User: The target is a Streptococcus DUF960 domain-containing protein: MRELYSLEKKWIKLMLKADFKGKKIITEQLSNAYVVSEEIARGFASIKLGTFTRIRYPFPERVPITMLVYIDDFKGYRPIEFLLHVVDGYVDELEIFDAAGFDIEDYSSIPLDNIKYQT

The starting nanobody, numbered sequentially, is: QLQLVESGGGLVQAGGSLRLSCTASGSAYYMGWFRQGPGKEREFVASILVEYGSTYYVDSVKGRFTISRDNAKNTLYLQMNSLKSEDTAVYYCAAHVLRGTSAWGHWGKGTRVTVSS

A model of the two together, with the target as the first chain:
């Protein structure tokens, strides 16, 4: 169990710029979040979350917010997907992967200047 | 467990066309096609975001290949036009389901495409 790293907090702050159903509850859960475990691989990252917040997210969406970070290079125009998973009413996981299945060599180098959201 | 079954592979002359199909036993977040040519590593070909229909292609197939999906049949397609010898490969259907273990965790057994000159 650990605190979120500054890079992880930056990603979450950017995701919370979107408007989505239940944003206030999710924001509160994320302000009290901690990391349970992580798997960081070249093709996939899974950051498992817990929260000290007792307020349950009451809606059925498993992924209430996705941040799409668009990359345009010789491999094509495509997003890196940042998915916030909610399970049993609580934030559960931040999942990161390339929509075209390419490896992510360095997660800290993902350019954050072409962002769209999916709710 | 999600099952993916490809069909439609075969022998085709260069410049020809072929359509691959993949029937899925359940839901996915993304579905896609990958291929492995002789002596090469498996490479991405195309993907589709199932709910919204957004599509992505490797540059080498843009304008020639089209990924699509029939929701009623739960079937993914790859329409391959203007085929080249470089397209010779085993083509795999793959899926990303929403879970915390891997991005592309579900794979079919593949269907062989051979492009002759």
């Amino acid at each position: 169990m650990r605190e979120l790293y500054s890079l992880e907090k930056k990603w979450i702050k950017l995701m919370l710029k979107a408007d989505f159903k239940g944003k206030k509850i999710i924001t509160e859960q994320l302000s009290n979040a901690y990391v349970v475990s992580e798997e960081i691989a070249r093709g996939f990252a899974s950051i498992k979350l817990g929260t000290f917040t007792r307020i349950r997210y009451p809606f059925p969406e498993r992924v209430p917010i996705t941040m799409l970070v668009y990359i345009d290079d010789f491999k094509g125009y495509r997003p890196i997907e940042f998915l916030l998973h909610v399970v049993d009413g609580y934030v559960d996981e931040l999942e990161i992967f390339d929509a075209a299945g390419f490896d992510i060599e360095d997660y800290s180098s993902i350019p954050l200047d072409n962002i769209k959201y999916q709710t | 467990q999600l099952q993916l079954v490809e069909s439609g592979g075969g022998l085709v002359q260069a410049g020809g066309s072929l359509r691959l199909s993949c029937t899925a036993s359940g839901s996915a977040y993304y579905m896609g096609w990958f291929r492995q040519g002789p002596g090469k590593e498996r490479e991405f070909v195309a993907s589709i975001l199932v709910e919204y229909g957004s599509t992505y292609y490797v540059d080498s197939v843009k304008g020639r290949f089209t990924i699509s999906r029939d929701n009623a049949k739960n079937t993914l397609y790859l329409q391959m036009n203007s085929l080249k010898s470089e397209d010779t490969a085993v083509y795999y259907c793959a899926a990303h389901v929403l879970r915390g273990t891997s991005a592309w965790g579900h794979w079919g057994k593949g269907t062989r495409v051979t492009v002759s000159s």

All structures and binding effects here come from computation, not experiment.

If binder replacement G100M were the only change, would predicted binding remain the same?

Expert: No, it would decrease. The glycine backbone hydrogen-bonds to target S46, whereas the methionine variant cannot be placed reliably. This loop may need glycine's small size or flexibility.

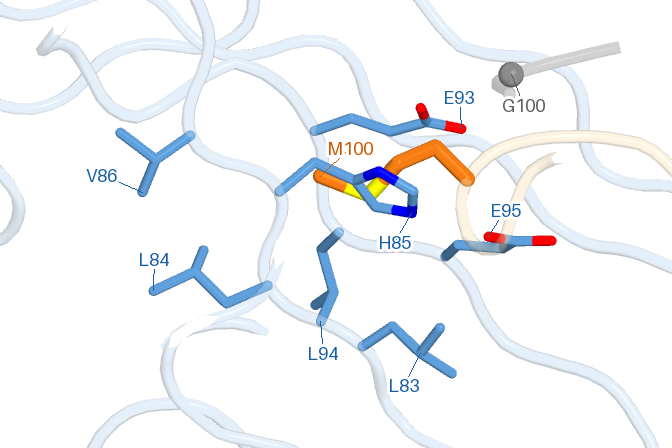
G100M overlaid on the earlier pose, with the old residue gray, the new orange, and target residues including H85 and E95 blue. In every panel, a dashed line is a polar contact in that particular model; the discussion ignores those that don't recur across predictions.

User: Is the H96F variant predicted to bind more strongly?

Expert: No, it appears to bind far more weakly. H96 hydrogen-bonds to target E95 and rests against target F97. Phenylalanine cannot form that bond, which may be why its pose is uncertain.

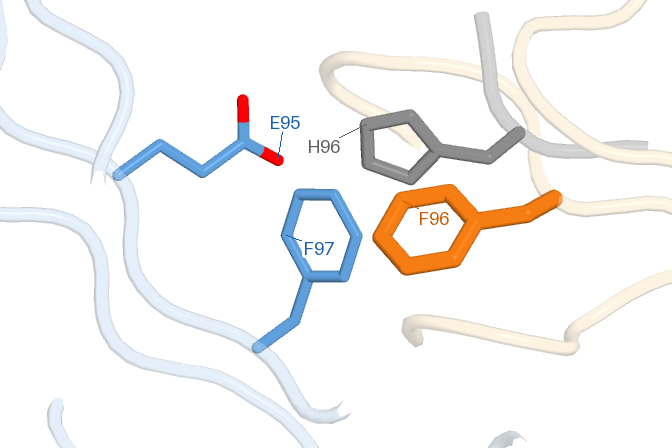
H96F with target E95 and F97.

User: Consider T101I. Does it raise, lower or preserve predicted binding?

Expert: It lowers it. T101 only grazes target E39 and F44, and the variant has no dependable pose, so the contacts leave the loss unexplained.

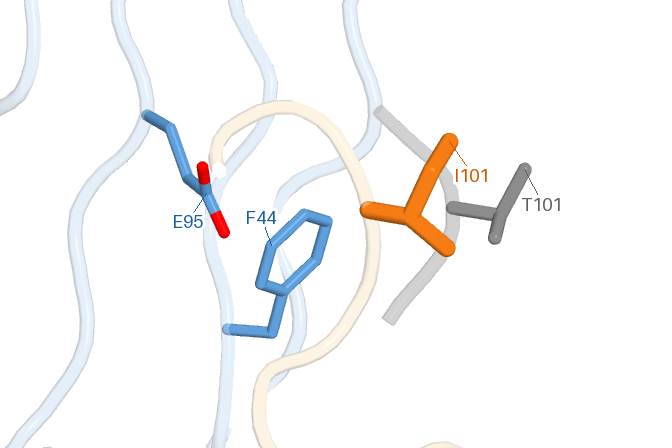
T101I overlaid on the earlier pose, with target F44 and E95.

User: With R99G alone, would modelled binding stay the same?

Expert: No, it would increase greatly, making this variant the incumbent, the design that later steps build on. Arginine brushes target R62, H85 and E93, and glycine still brushes the first two. Removing a positive charge near R62, or freeing the loop, may account for the gain.

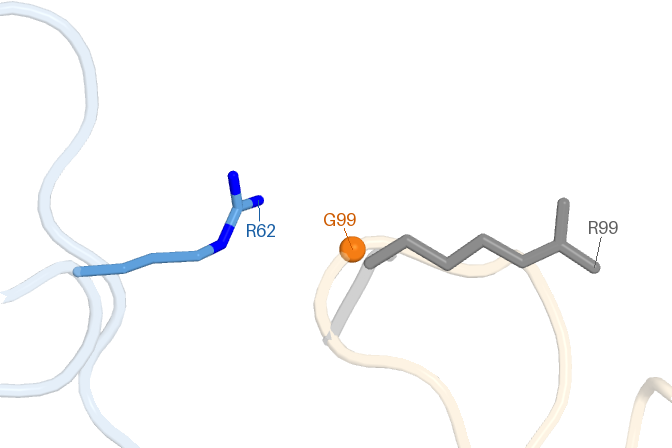
R99G with target R62.

User: Is L98V predicted to strengthen binding?

Expert: No, it appears to weaken it. Leucine lies against target V63 and H85, while valine meets target R62 instead. The shorter side chain probably cannot fill the same space.

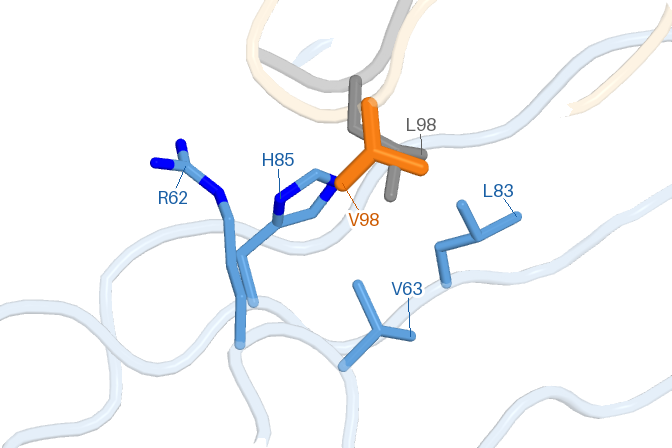
L98V with target R62, V63, L83 and H85.

User: What does L49F do to predicted binding?

Expert: It lowers it sharply. Leucine hardly reaches target Q118. Phenylalanine presses against it, but binder Y29 loses the hydrogen bond it makes to Q118 in the incumbent. The added bulk seems to disrupt a more valuable interaction.

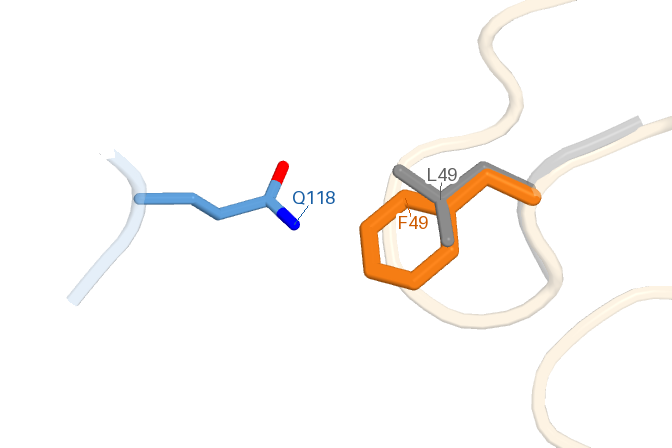
L49F with target Q118.

User: If H96Y were the only difference from the incumbent, would computed binding hold?

Expert: No, it would fall steeply. Tyrosine keeps the hydrogen bond to target E95 and packs against both E95 and target F97, but binder A103 loses its contact with F97. Since phenylalanine also fares badly, the site may suit only the smaller histidine ring.

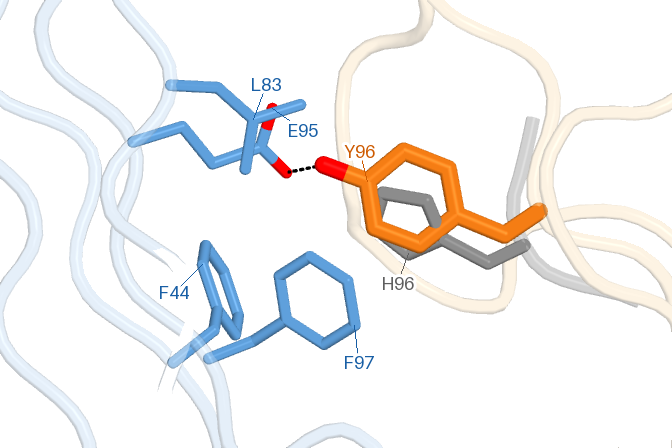
H96Y with target F44, L83, E95 and F97.

User: Is the Y29N variant expected to bind more tightly?

Expert: No, it appears far weaker. Y29 hydrogen-bonds to target E81 and Q118 and lays its ring against target E81, L83 and F97. Asparagine is probably too short to do both jobs, and no reliable pose emerges.

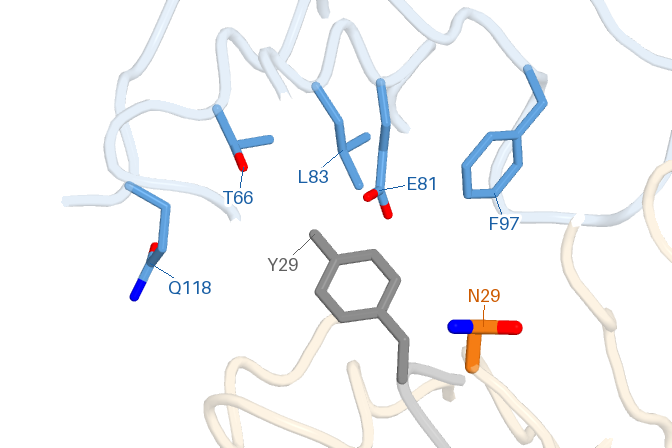
Y29N with target E81, L83, F97 and Q118.

User: Consider L49N. Does predicted binding rise, fall or hold?

Expert: It rises, and L49N joins R99G in the incumbent. Leucine only skims target Q118, and asparagine skims both Q118 and target E81. A small amide plausibly suits this polar patch better than leucine or phenylalanine, though such light contacts cannot settle the reason.

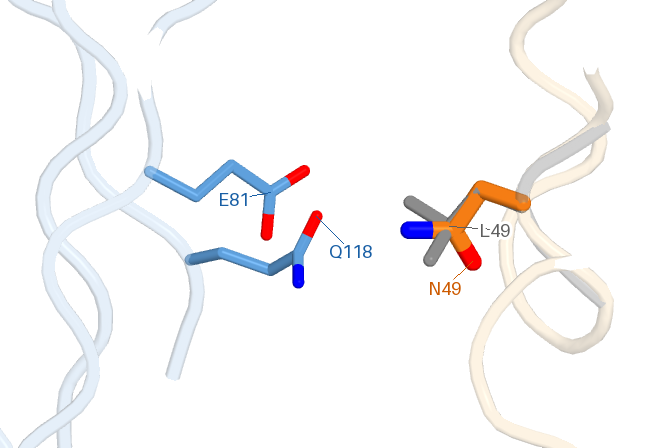
L49N with target E81 and Q118.

User: Would Y56V leave modelled binding unchanged?

Expert: Yes, roughly, so the incumbent stays. Tyrosine hydrogen-bonds to target Y70 and covers target R78, P79 and A99, while valine keeps only R78. Binder F44 and W104 also lose their respective contacts with target F102 and G101. The contacts do not explain why this costs so little.

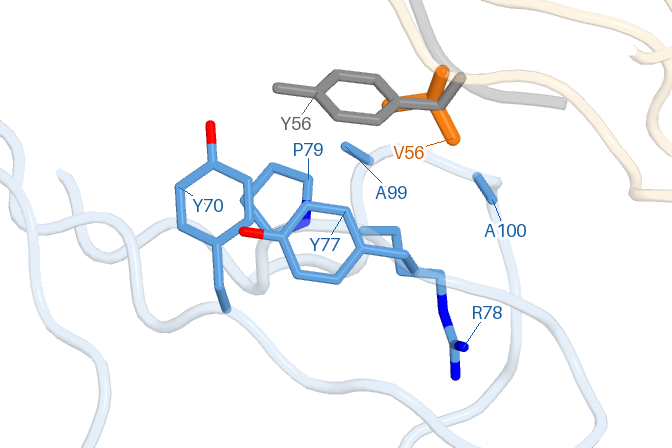
Y56V with target Y70, R78, P79 and A99.

User: Is Y56M predicted to bind more strongly than the incumbent?

Expert: No, it appears much weaker. Methionine retains the packing against target R78, P79 and A99 but drops the bond to target Y70. Binder F44 leaves target F102, and binder S47 loses its hydrogen bond to the A99 backbone. Valine spares that backbone bond, so its loss may matter here.

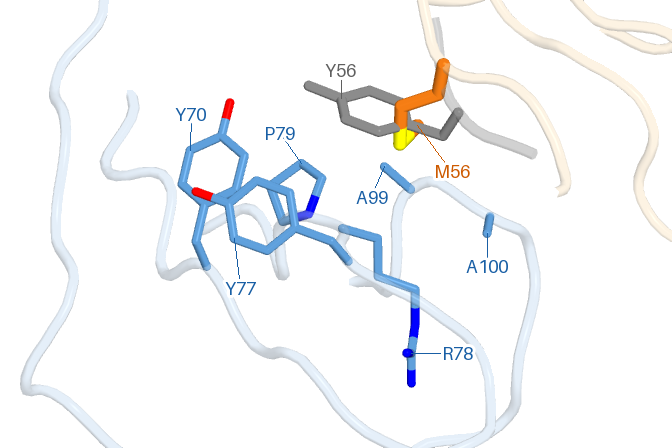
Y56M with target Y70, R78, P79 and A99.

User: Does Y29K raise, lower or preserve computed binding?

Expert: It lowers it greatly. Lysine forms a salt bridge with target E81 and still touches target L83, but gives up tyrosine's contacts with target F97 and Q118. A matching charge seems a poor substitute for the ring and hydroxyl together.

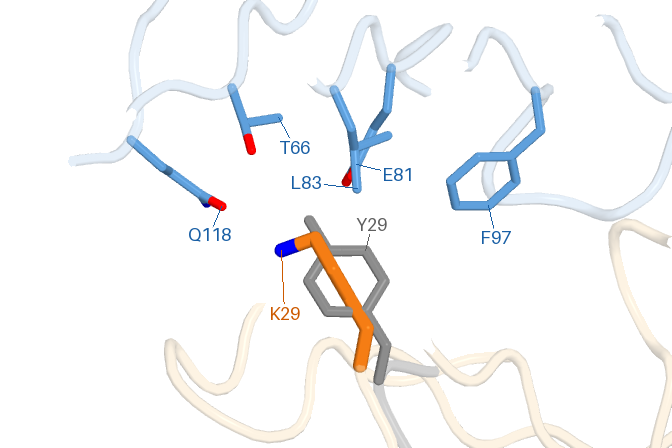
Y29K with target E81, L83, F97 and Q118.

User: If the step were W104Y, would predicted binding remain the same?

Expert: No, it would increase, and the incumbent takes on this replacement. Tryptophan rests on target G101. Tyrosine keeps that contact, packs against target A99 and hydrogen-bonds to its backbone. These gains apparently outweigh the lost contact between binder A103 and target F44.

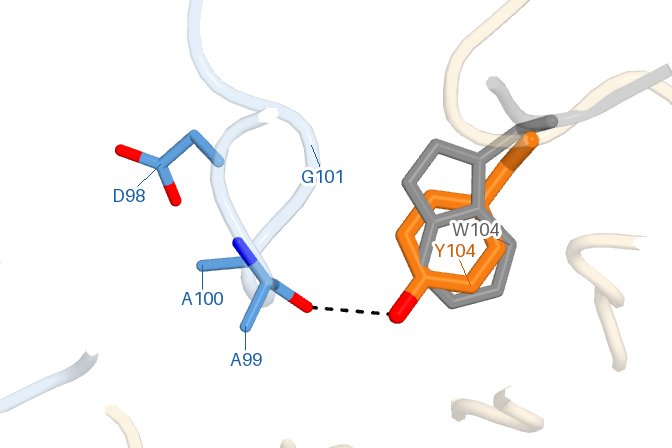
W104Y with target D98, A99, A100 and G101.

User: Is the Y52T variant predicted to bind more strongly?

Expert: No, it appears comparable, and Y52 stays. Threonine still lies against target Q118 but lacks tyrosine's hydrogen bond to the target T119 backbone. Binder Y29 gains packing against Q118 and binder E51 gains a hydrogen bond to it, which may compensate.

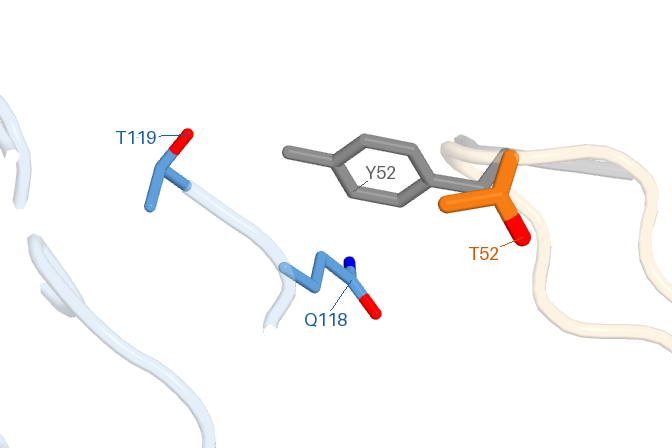
Y52T with target Q118 and T119.

User: Consider Y56H. How does modelled binding respond?

Expert: It drops. In the incumbent, Y56 packs against target Y70, R78 and P79 and hydrogen-bonds to Y70. Histidine keeps only R78 and P79. Losing Y70 is at most a partial explanation, because valine loses it in an earlier design at little cost.

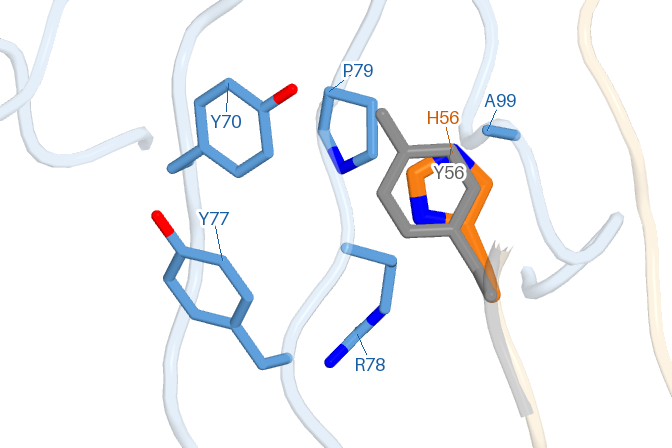
Y56H with target Y70, R78 and P79.

User: With S102E, would expected binding stay level?

Expert: Yes, about level, so the replacement is not kept. Serine and glutamate both make only glancing contact with target F44, suggesting that this side chain contributes little.

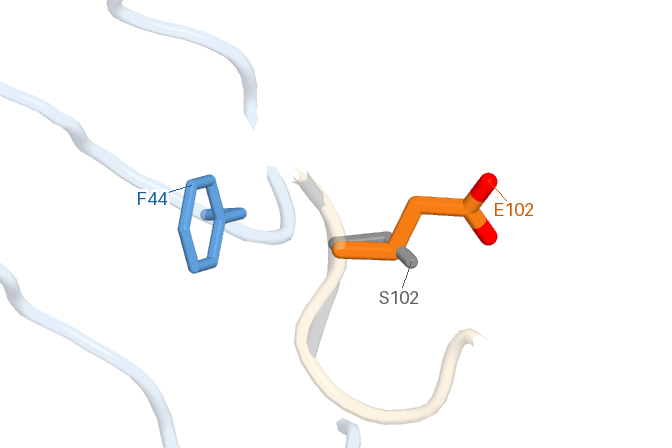
S102E with target F44.

User: Is Y52R predicted to tighten binding?

Expert: No, it appears comparable, and the incumbent stands. Arginine keeps the packing against target Q118 and adds a hydrogen bond to it, a salt bridge with target E81 and contact with target L68. Losing the bond to the target T119 backbone, along with the cost of confining a flexible, charged side chain, may cancel these gains.

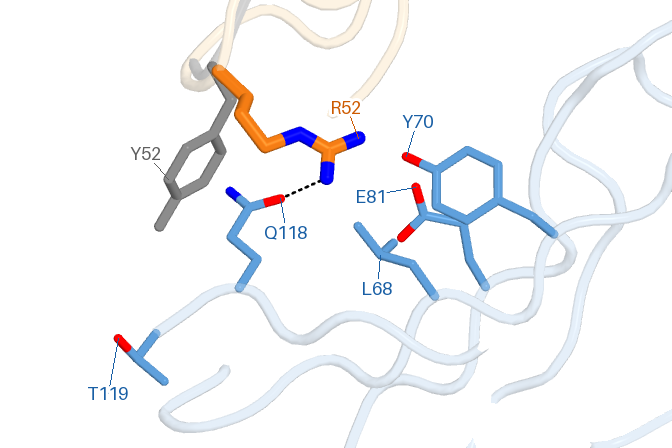
Y52R with target L68, E81, Q118 and T119.

User: Which design ranks highest overall?

Expert: The one carrying R99G, L49N and W104Y. It has a confidently modelled interface and is predicted to bind far better than the start.

Its sequence is: QLQLVESGGGLVQAGGSLRLSCTASGSAYYMGWFRQGPGKEREFVASINVEYGSTYYVDSVKGRFTISRDNAKNTLYLQMNSLKSEDTAVYYCAAHVLGGTSAYGHWGKGTRVTVSS

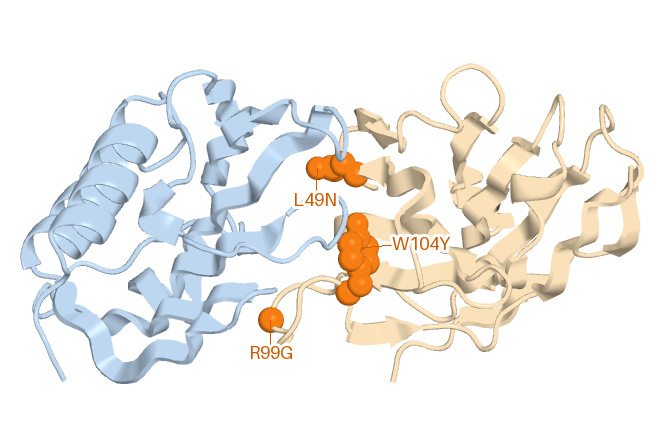
The final complex, with the target pale blue, the binder pale orange, and R99G, L49N and W104Y as orange spheres.

User: What does this target want from a binder?

Expert: The predictions favor rings that both pack and hydrogen-bond along the target's strands. Binder Y29 bridges target E81, L83, F97 and Q118, and binder H96 pairs with target E95 beside F97. Binder Y30 also engages E81 and F97, although no step tests it. At binder position 98, leucine is preferred to valine for reaching target V63 and H85.

Along the target loop from A99 to F102, the predictions favor tyrosine at binder position 104, which bonds to the backbone. Binder S47 and F44, both unvaried, also hold this loop. Elsewhere on the binder, they favor glycine at 99 and 100, threonine at 101 and a small polar side chain at 49. Positions 52 and 102 tolerate the replacements tried, while 56 accepts tyrosine or valine but fares worse with methionine or histidine.

They argue against larger rings at 96, a bulky ring at 49, and trading Y29 for a short amide or a charge. An added contact deserves particular caution when it costs a neighboring residue its hydrogen bond.